# Fitting a helical minibinder to a polyketide cyclase

The binder covers a largely nonpolar patch on a polyketide cyclase from Companilactobacillus, formed by a helix and neighbouring loops and edged with polar side chains. It is an 86-residue minibinder that meets this surface with two helices.

Target sequence: MKKLFENEILIKADKNTVKKFLLEVPNLLKWNWAIGNIKEISDRTYAIHRDVNALNKDEIVEIKQNNSDEIIFQSTTGTLEYQLVFQLNEESGFTRITEQLYPTNDLKLPLALFAPIVKNAFNQNLHALKNLLELQVTKM

Starting binder: MRRRRLTPEERARRARRRQYMIEMEAYGDVLVSLAERYLKRKDSKGEDSPEAQEALEEIKEVVEEEVKLMEEFNEEFGDEEEEEEQ

Computed backbone of the complex, before any changes:
Amino acid sequence: MKKLFENEILIKADKNTVKKFLLEVPNLLKWNWAIGNIKEISDRTYAIHRDVNALNKDEIVEIKQNNSDEIIFQSTTGTLEYQLVFQLNEESGFTRITEQLYPTNDLKLPLALFAPIVKNAFNQNLHALKNLLELQVTKM
Amino acid sequence: MRRRRLTPEERARRARRRQYMIEMEAYGDVLVSLAERYLKRKDSKGEDSPEAQEALEEIKEVVEEEVKLMEEFNEEFGDEEEEEEQ
């Protein structure tokens, strides 16, 4: 698989806090404004529904971990299919996230056509995640 | 604790940021419509048909327009402090 793009962000929260938050898939509703509904289909597999006028109005996401510092969202059944890989690295007690997107099926609509738009959308979501988590930590 | 009023400049900057978000959302709507059109034409007339290729070219043009908007946004807000108040 070929990486289409990469985003990076530093979150002022410890790695375990960030990891636990990302692994709880219903939390996507808190930082992905377009998502309207998430339904657990089976263990670590979720149906995600977005409001009108989305390329991936409906998709199935499976959550995987290859190791303790990597989280993978595998998206299927949508118009755009991809694997989204989060690498978590400790940096002075904080967490640096590298977010990498890999197209997994271009038969319907090639993801590469939308690369800068998709990169920006995922980056905006990362900033929403940062703001949410950093707000939660300061309230503790 | 005092509640701080926004200056005219802060209000104007917030309004410009909201307008960019509205425009980016509108481009998103156009892209969804064009993608649906492409897929329908591809299914009915074939990927290599003039109709499917026309939709594909429109997608590329709209993506280019949205990229220019994103560059404009980054020029204004790229070095930014957080602008939203709770």

All structures and outcomes here come from a structural model, so they are plausible but untested predictions. Each candidate alters the baseline, the best design so far. Changes are always in the binder, and the residues they contact belong to the target.

## M70F and E82M

Problem: How do M70F in helix 2 and E82M in the tail loop affect the starting design?

Solution: The candidate ranks far lower. F70 keeps methionine's contacts with I117 and N120 but loses P116, as does binder V67. Position 82 has no steady contact either way, so the rigid ring is the likelier cause.

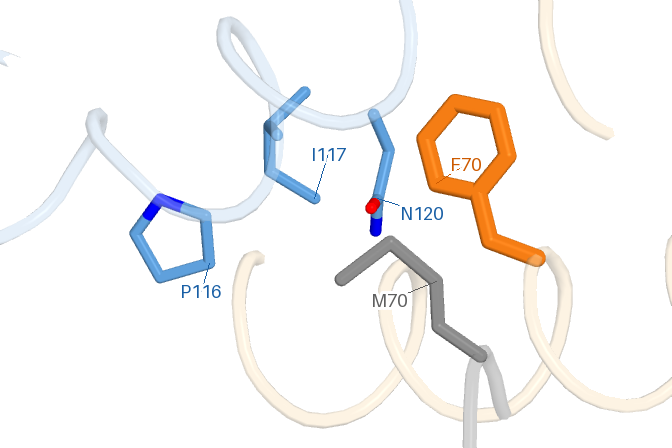
M70F beside target P116, I117 and N120, with the old side chain gray, the new one orange and target residues blue. In every panel, a dashed line is a polar contact in that particular model; the description keeps to bonds found in a majority of the models.

## E25R and K42V

Problem: What follows from E25R and K42V, both in helix 1?

Solution: Predicted binding is stronger, and both changes enter the baseline. R25 lies against W33, an aromatic partner suited to arginine, where glutamate had no steady contact. V42 trades lysine's backbone hydrogen bonds to L107 and K108 for packing on K108. Binder D29 and S33 also gain hydrogen bonds to N53. Neither change is tested alone.

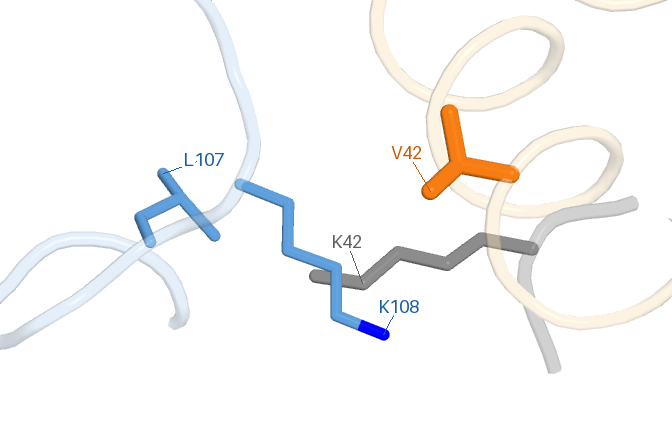
K42V beside target L107 and K108.

## L56K and E82A

Problem: How does L56K in helix 2 fare with E82A in the tail?

Solution: The ranking holds level, and the baseline stays. K56 rests on P110 and L113, which leucine only grazed, but binder I59 loses L113, possibly offsetting that gain. A82 gives up only a faint touch on N131.

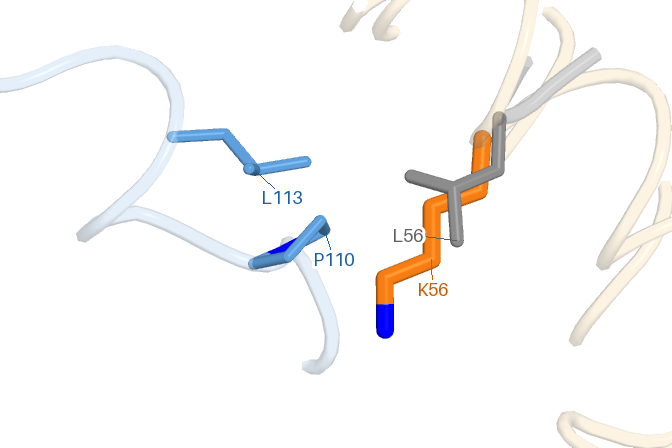
L56K beside target P110 and L113.

## I59Y and V63Y

Problem: What happens when helix 2 receives I59Y and V63Y?

Solution: The predicted effect is strongly negative, and the model cannot place the binder reliably. I59 had covered L113 and F114, and V63 had covered I117. Two bulky tyrosines probably crowd this nonpolar surface.

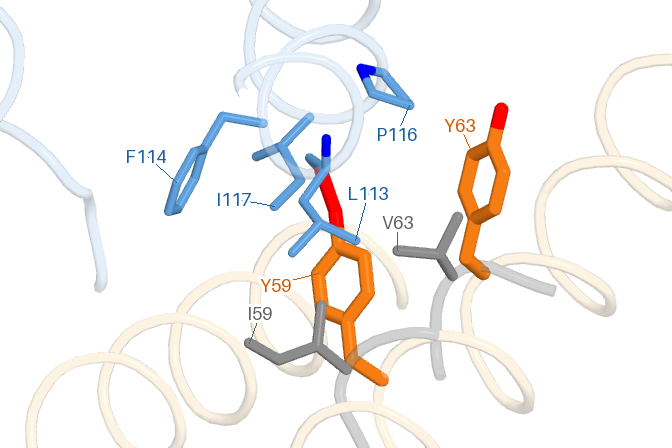
I59Y and V63Y beside target L113, F114, P116 and I117.

## V32A and L39P

Problem: What do V32A and L39P do in helix 1?

Solution: Predicted binding is much weaker. A32 keeps N53 and A54 but misses L55, while P39 keeps only L109, losing L107 and K108. Binder D29 and S33 lose hydrogen bonds to N53, although binder D43 gains a salt bridge with K108. Shorter side chains and a helix-disrupting proline could both contribute.

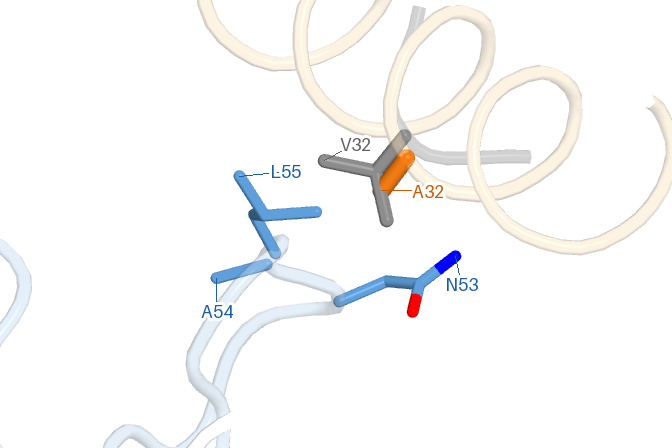
V32A beside target N53, A54 and L55.

## R25H and L31F

Problem: How does helix 1 respond to R25H and L31F?

Solution: This pair ranks lower. H25 still meets W33, but F31 touches only F114, whereas leucine also reached I117. That loss suggests a poorer fit for the ring, though histidine may share responsibility.

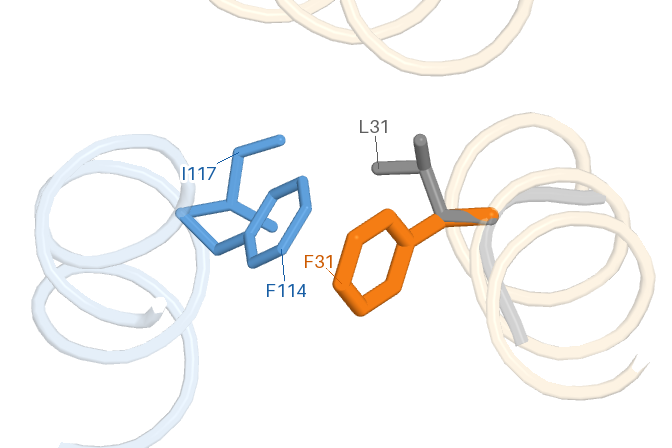
L31F beside target F114 and I117.

## V42P and I59M

Problem: What results from V42P in helix 1 and I59M in helix 2?

Solution: The design ranks far below the baseline. P42 loses K108, and M59 keeps F114 but exchanges L113 for L109. Hydrogen bonds from binder D29 and S33 to N53 also vanish, hinting that proline disturbs helix 1 more widely.

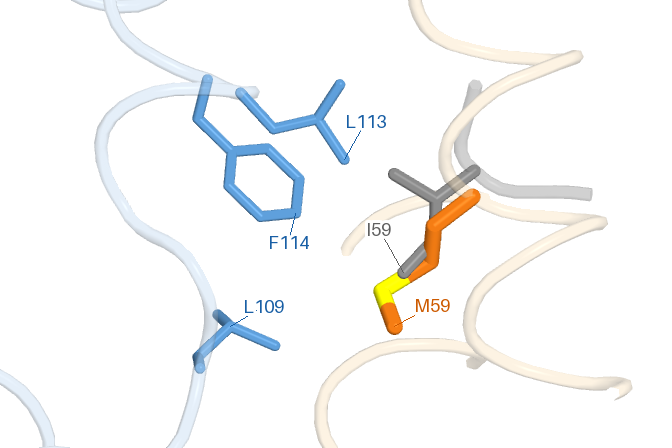
I59M beside target L109, L113 and F114.

## E66L and E83W

Problem: What is the effect of E66L in helix 2 with E83W in the tail?

Solution: The predicted effect is neutral, so neither is kept. L66 packs against I117 as glutamate did, suggesting the charge is dispensable. Position 83 finds no steady partner before or after.

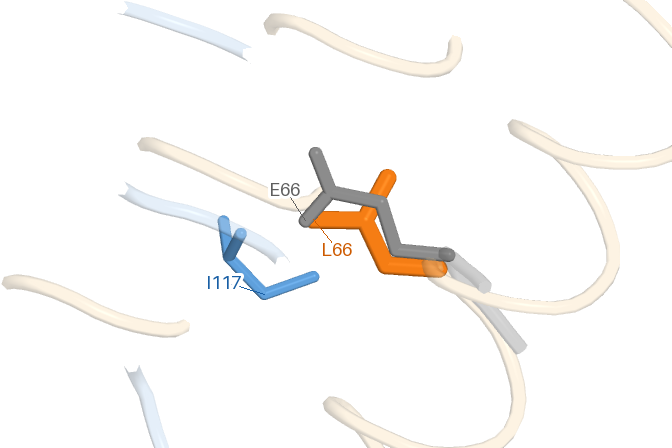
E66L beside target I117.

## L39H and E66F

Problem: How do L39H in helix 1 and E66F in helix 2 fare?

Solution: The candidate ranks much lower, with no dependable binding arrangement. L39 had nestled against L107, K108 and L109, where polar histidine may fit poorly. A ring replacing E66 beside I117 could also interfere.

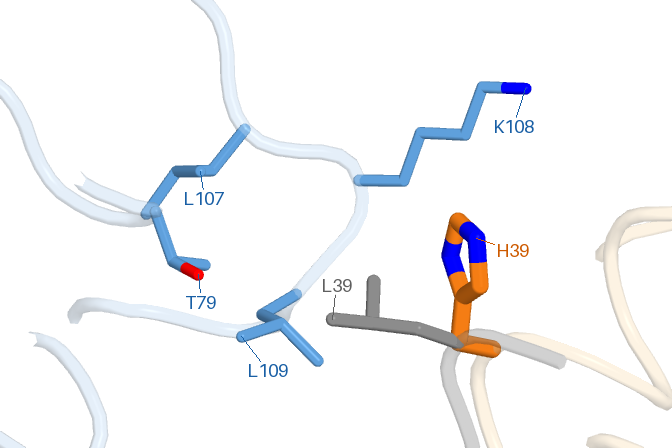
L39H beside target T79, L107, K108 and L109.

## E36K and Y38H

Problem: What comes of E36K and Y38H in helix 1?

Solution: Predicted binding is about the same, leaving the baseline in place. Where glutamate made only glancing contact, K36 hydrogen-bonds to N53 and the A54 backbone and touches L55. The smaller H38 keeps L109 but loses P110, so gain and loss may cancel.

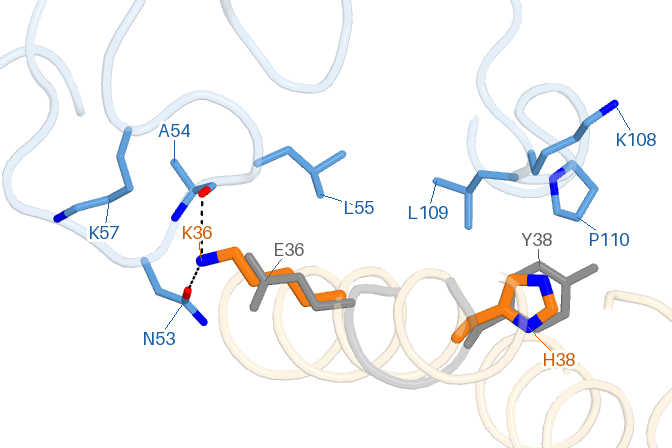
E36K and Y38H beside target N53, A54, L55, K57, K108, L109 and P110.

## R25Y and E83W

Problem: How does R25Y in helix 1 combine with E83W in the tail?

Solution: The ranking barely moves, and the baseline stands. Tyrosine's flat ring appears to substitute for arginine against W33. W83 again has no steady contact.

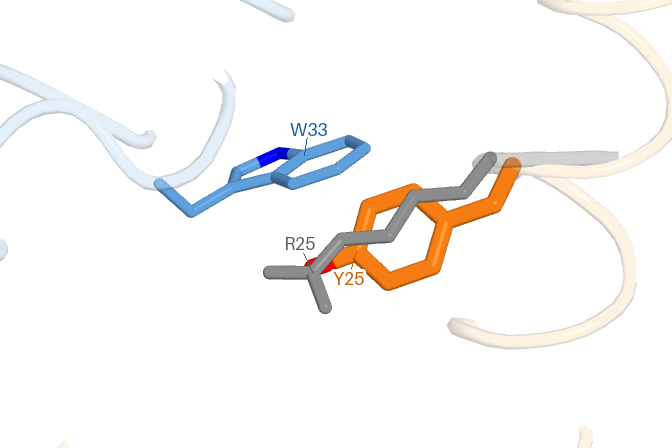
R25Y beside target W33.

## R25Y and E66L

Problem: What if R25Y instead accompanies E66L in helix 2?

Solution: The predicted effect is again neutral, and neither is adopted. Y25 retains W33 and L66 retains I117, suggesting that neither contact requires a charge.

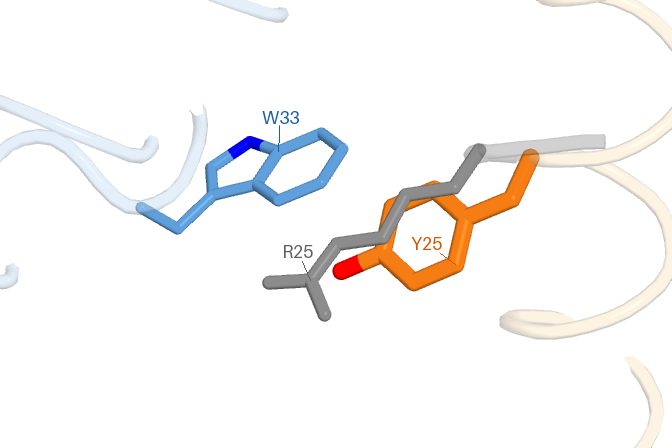
R25Y against target W33.

## I59V and E66A

Problem: What do I59V and E66A do in helix 2?

Solution: The candidate ranks about level, so the baseline remains. The shorter V59 keeps F114 but loses L113, and even alanine at 66 reaches I117. New contacts elsewhere, including binder Y20 with N120 and M21 with Q124, may compensate.

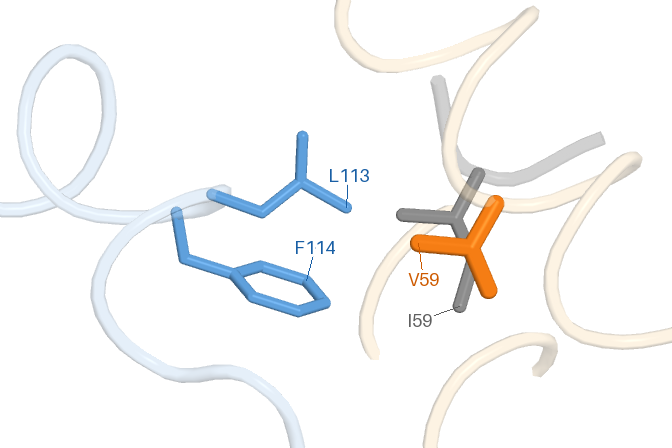
I59V beside target L113 and F114.

## N74H and E81Y

Problem: What follows from N74H in helix 2 and E81Y in the tail?

Solution: The predicted effect is positive, and both join the baseline. Neither old residue had a steady contact. H74 now hydrogen-bonds to N120, while Y81 hydrogen-bonds to N120 and N123 and lies against N123, Q124 and H127. Rings with polar groups plausibly suit this polar stretch of target helix, although their separate contributions are unknown.

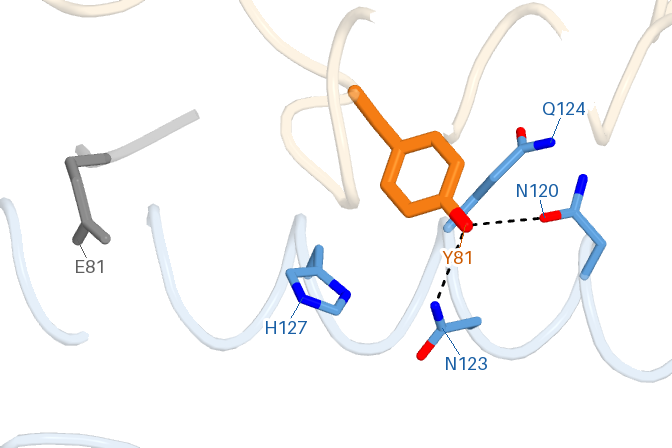
E81Y beside target N120, N123, Q124 and H127, with the old binder overlaid on the new pose.

## R25D and L39F

Problem: How do R25D and L39F in helix 1 compare with the baseline?

Solution: They rank far lower. The short, acidic D25 scarcely reaches W33. F39 keeps L107 and L109 but exchanges K108 for T79, and binder D29 loses a hydrogen bond and packing with N53. Either change might unsettle the helix's fit.

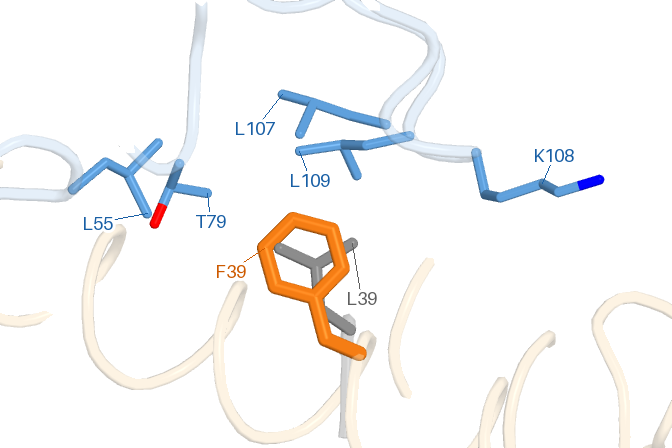
L39F beside target L55, T79, L107, K108 and L109.

## R25L and V32D

Problem: What is the result of R25L and V32D in helix 1?

Solution: Predicted binding is far weaker. L25 preserves contact with W33, but D32 keeps only A54, losing N53 and L55. The hydrogen bonds from binder D29 and S33 to N53 disappear too. A charge in valine's nonpolar seat is the likelier culprit.

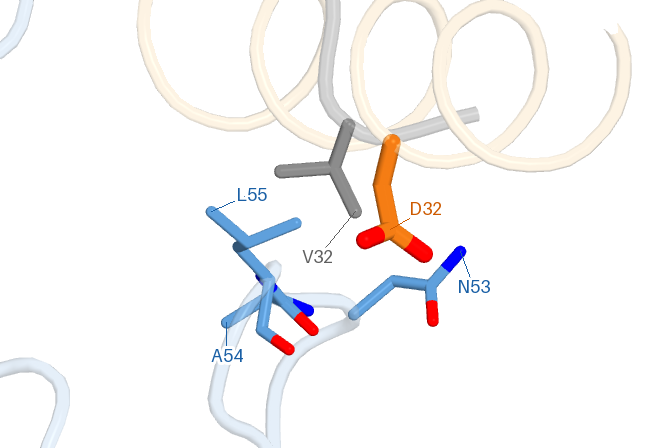
V32D beside target N53, A54 and L55.

## V32F and D79E

Problem: How does V32F in helix 1 fare with D79E in the tail?

Solution: The predicted effect is sharply negative. F32 retains all of valine's partners, yet binder D29 loses its hold on N53, perhaps displaced by the ring. The longer E79 loses aspartate's hydrogen bond to N123 and only brushes H127, so either change could matter.

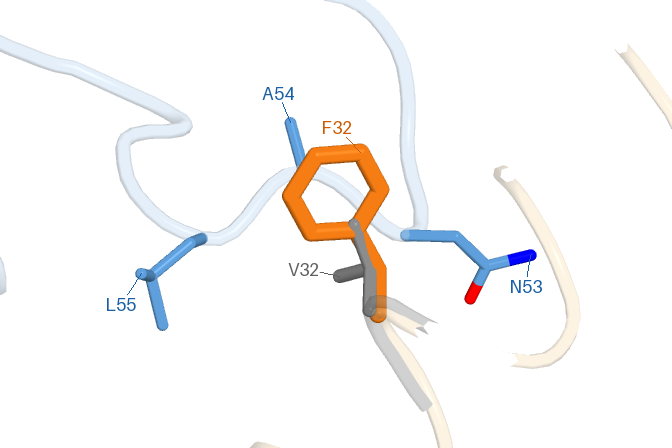
V32F beside target N53, A54 and L55.

## What the target favors

The best design carries E25R, K42V, N74H and E81Y. It ranks far higher than the start, with a confidently predicted interface.

Final binder: MRRRRLTPEERARRARRRQYMIEMRAYGDVLVSLAERYLKRVDSKGEDSPEAQEALEEIKEVVEEEVKLMEEFHEEFGDEYEEEEQ

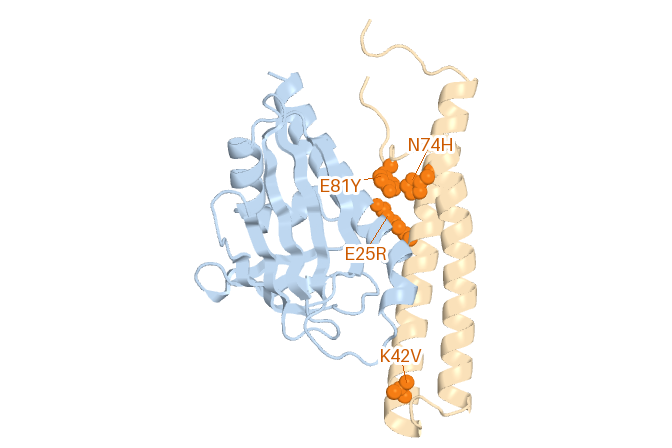
The final complex, with the target pale blue, the binder pale orange and side chains that differ from the start as orange spheres.

The predictions favor a core of aliphatic binder residues: V32 on target N53, A54 and L55, L39 and V42 on the L107 to L109 loop, and L31, I59, V63 and M70 along the target helix from L113 to N120.

Around that core, they favor arginine or tyrosine at binder position 25 against target W33, and hydrogen bonds from binder D29 and S33 to target N53. Binder H74, D79 and Y81 supply polar partners for the target's N120 to H127 stretch. Position 66 accepts glutamate, leucine or alanine.

Because every change is tested in a pair, the warnings are inferences. The predictions argue against aromatic rings in the aliphatic core, proline in helix 1, a smaller or charged residue at 32, and anything that loosens the hydrogen bonds to target N53.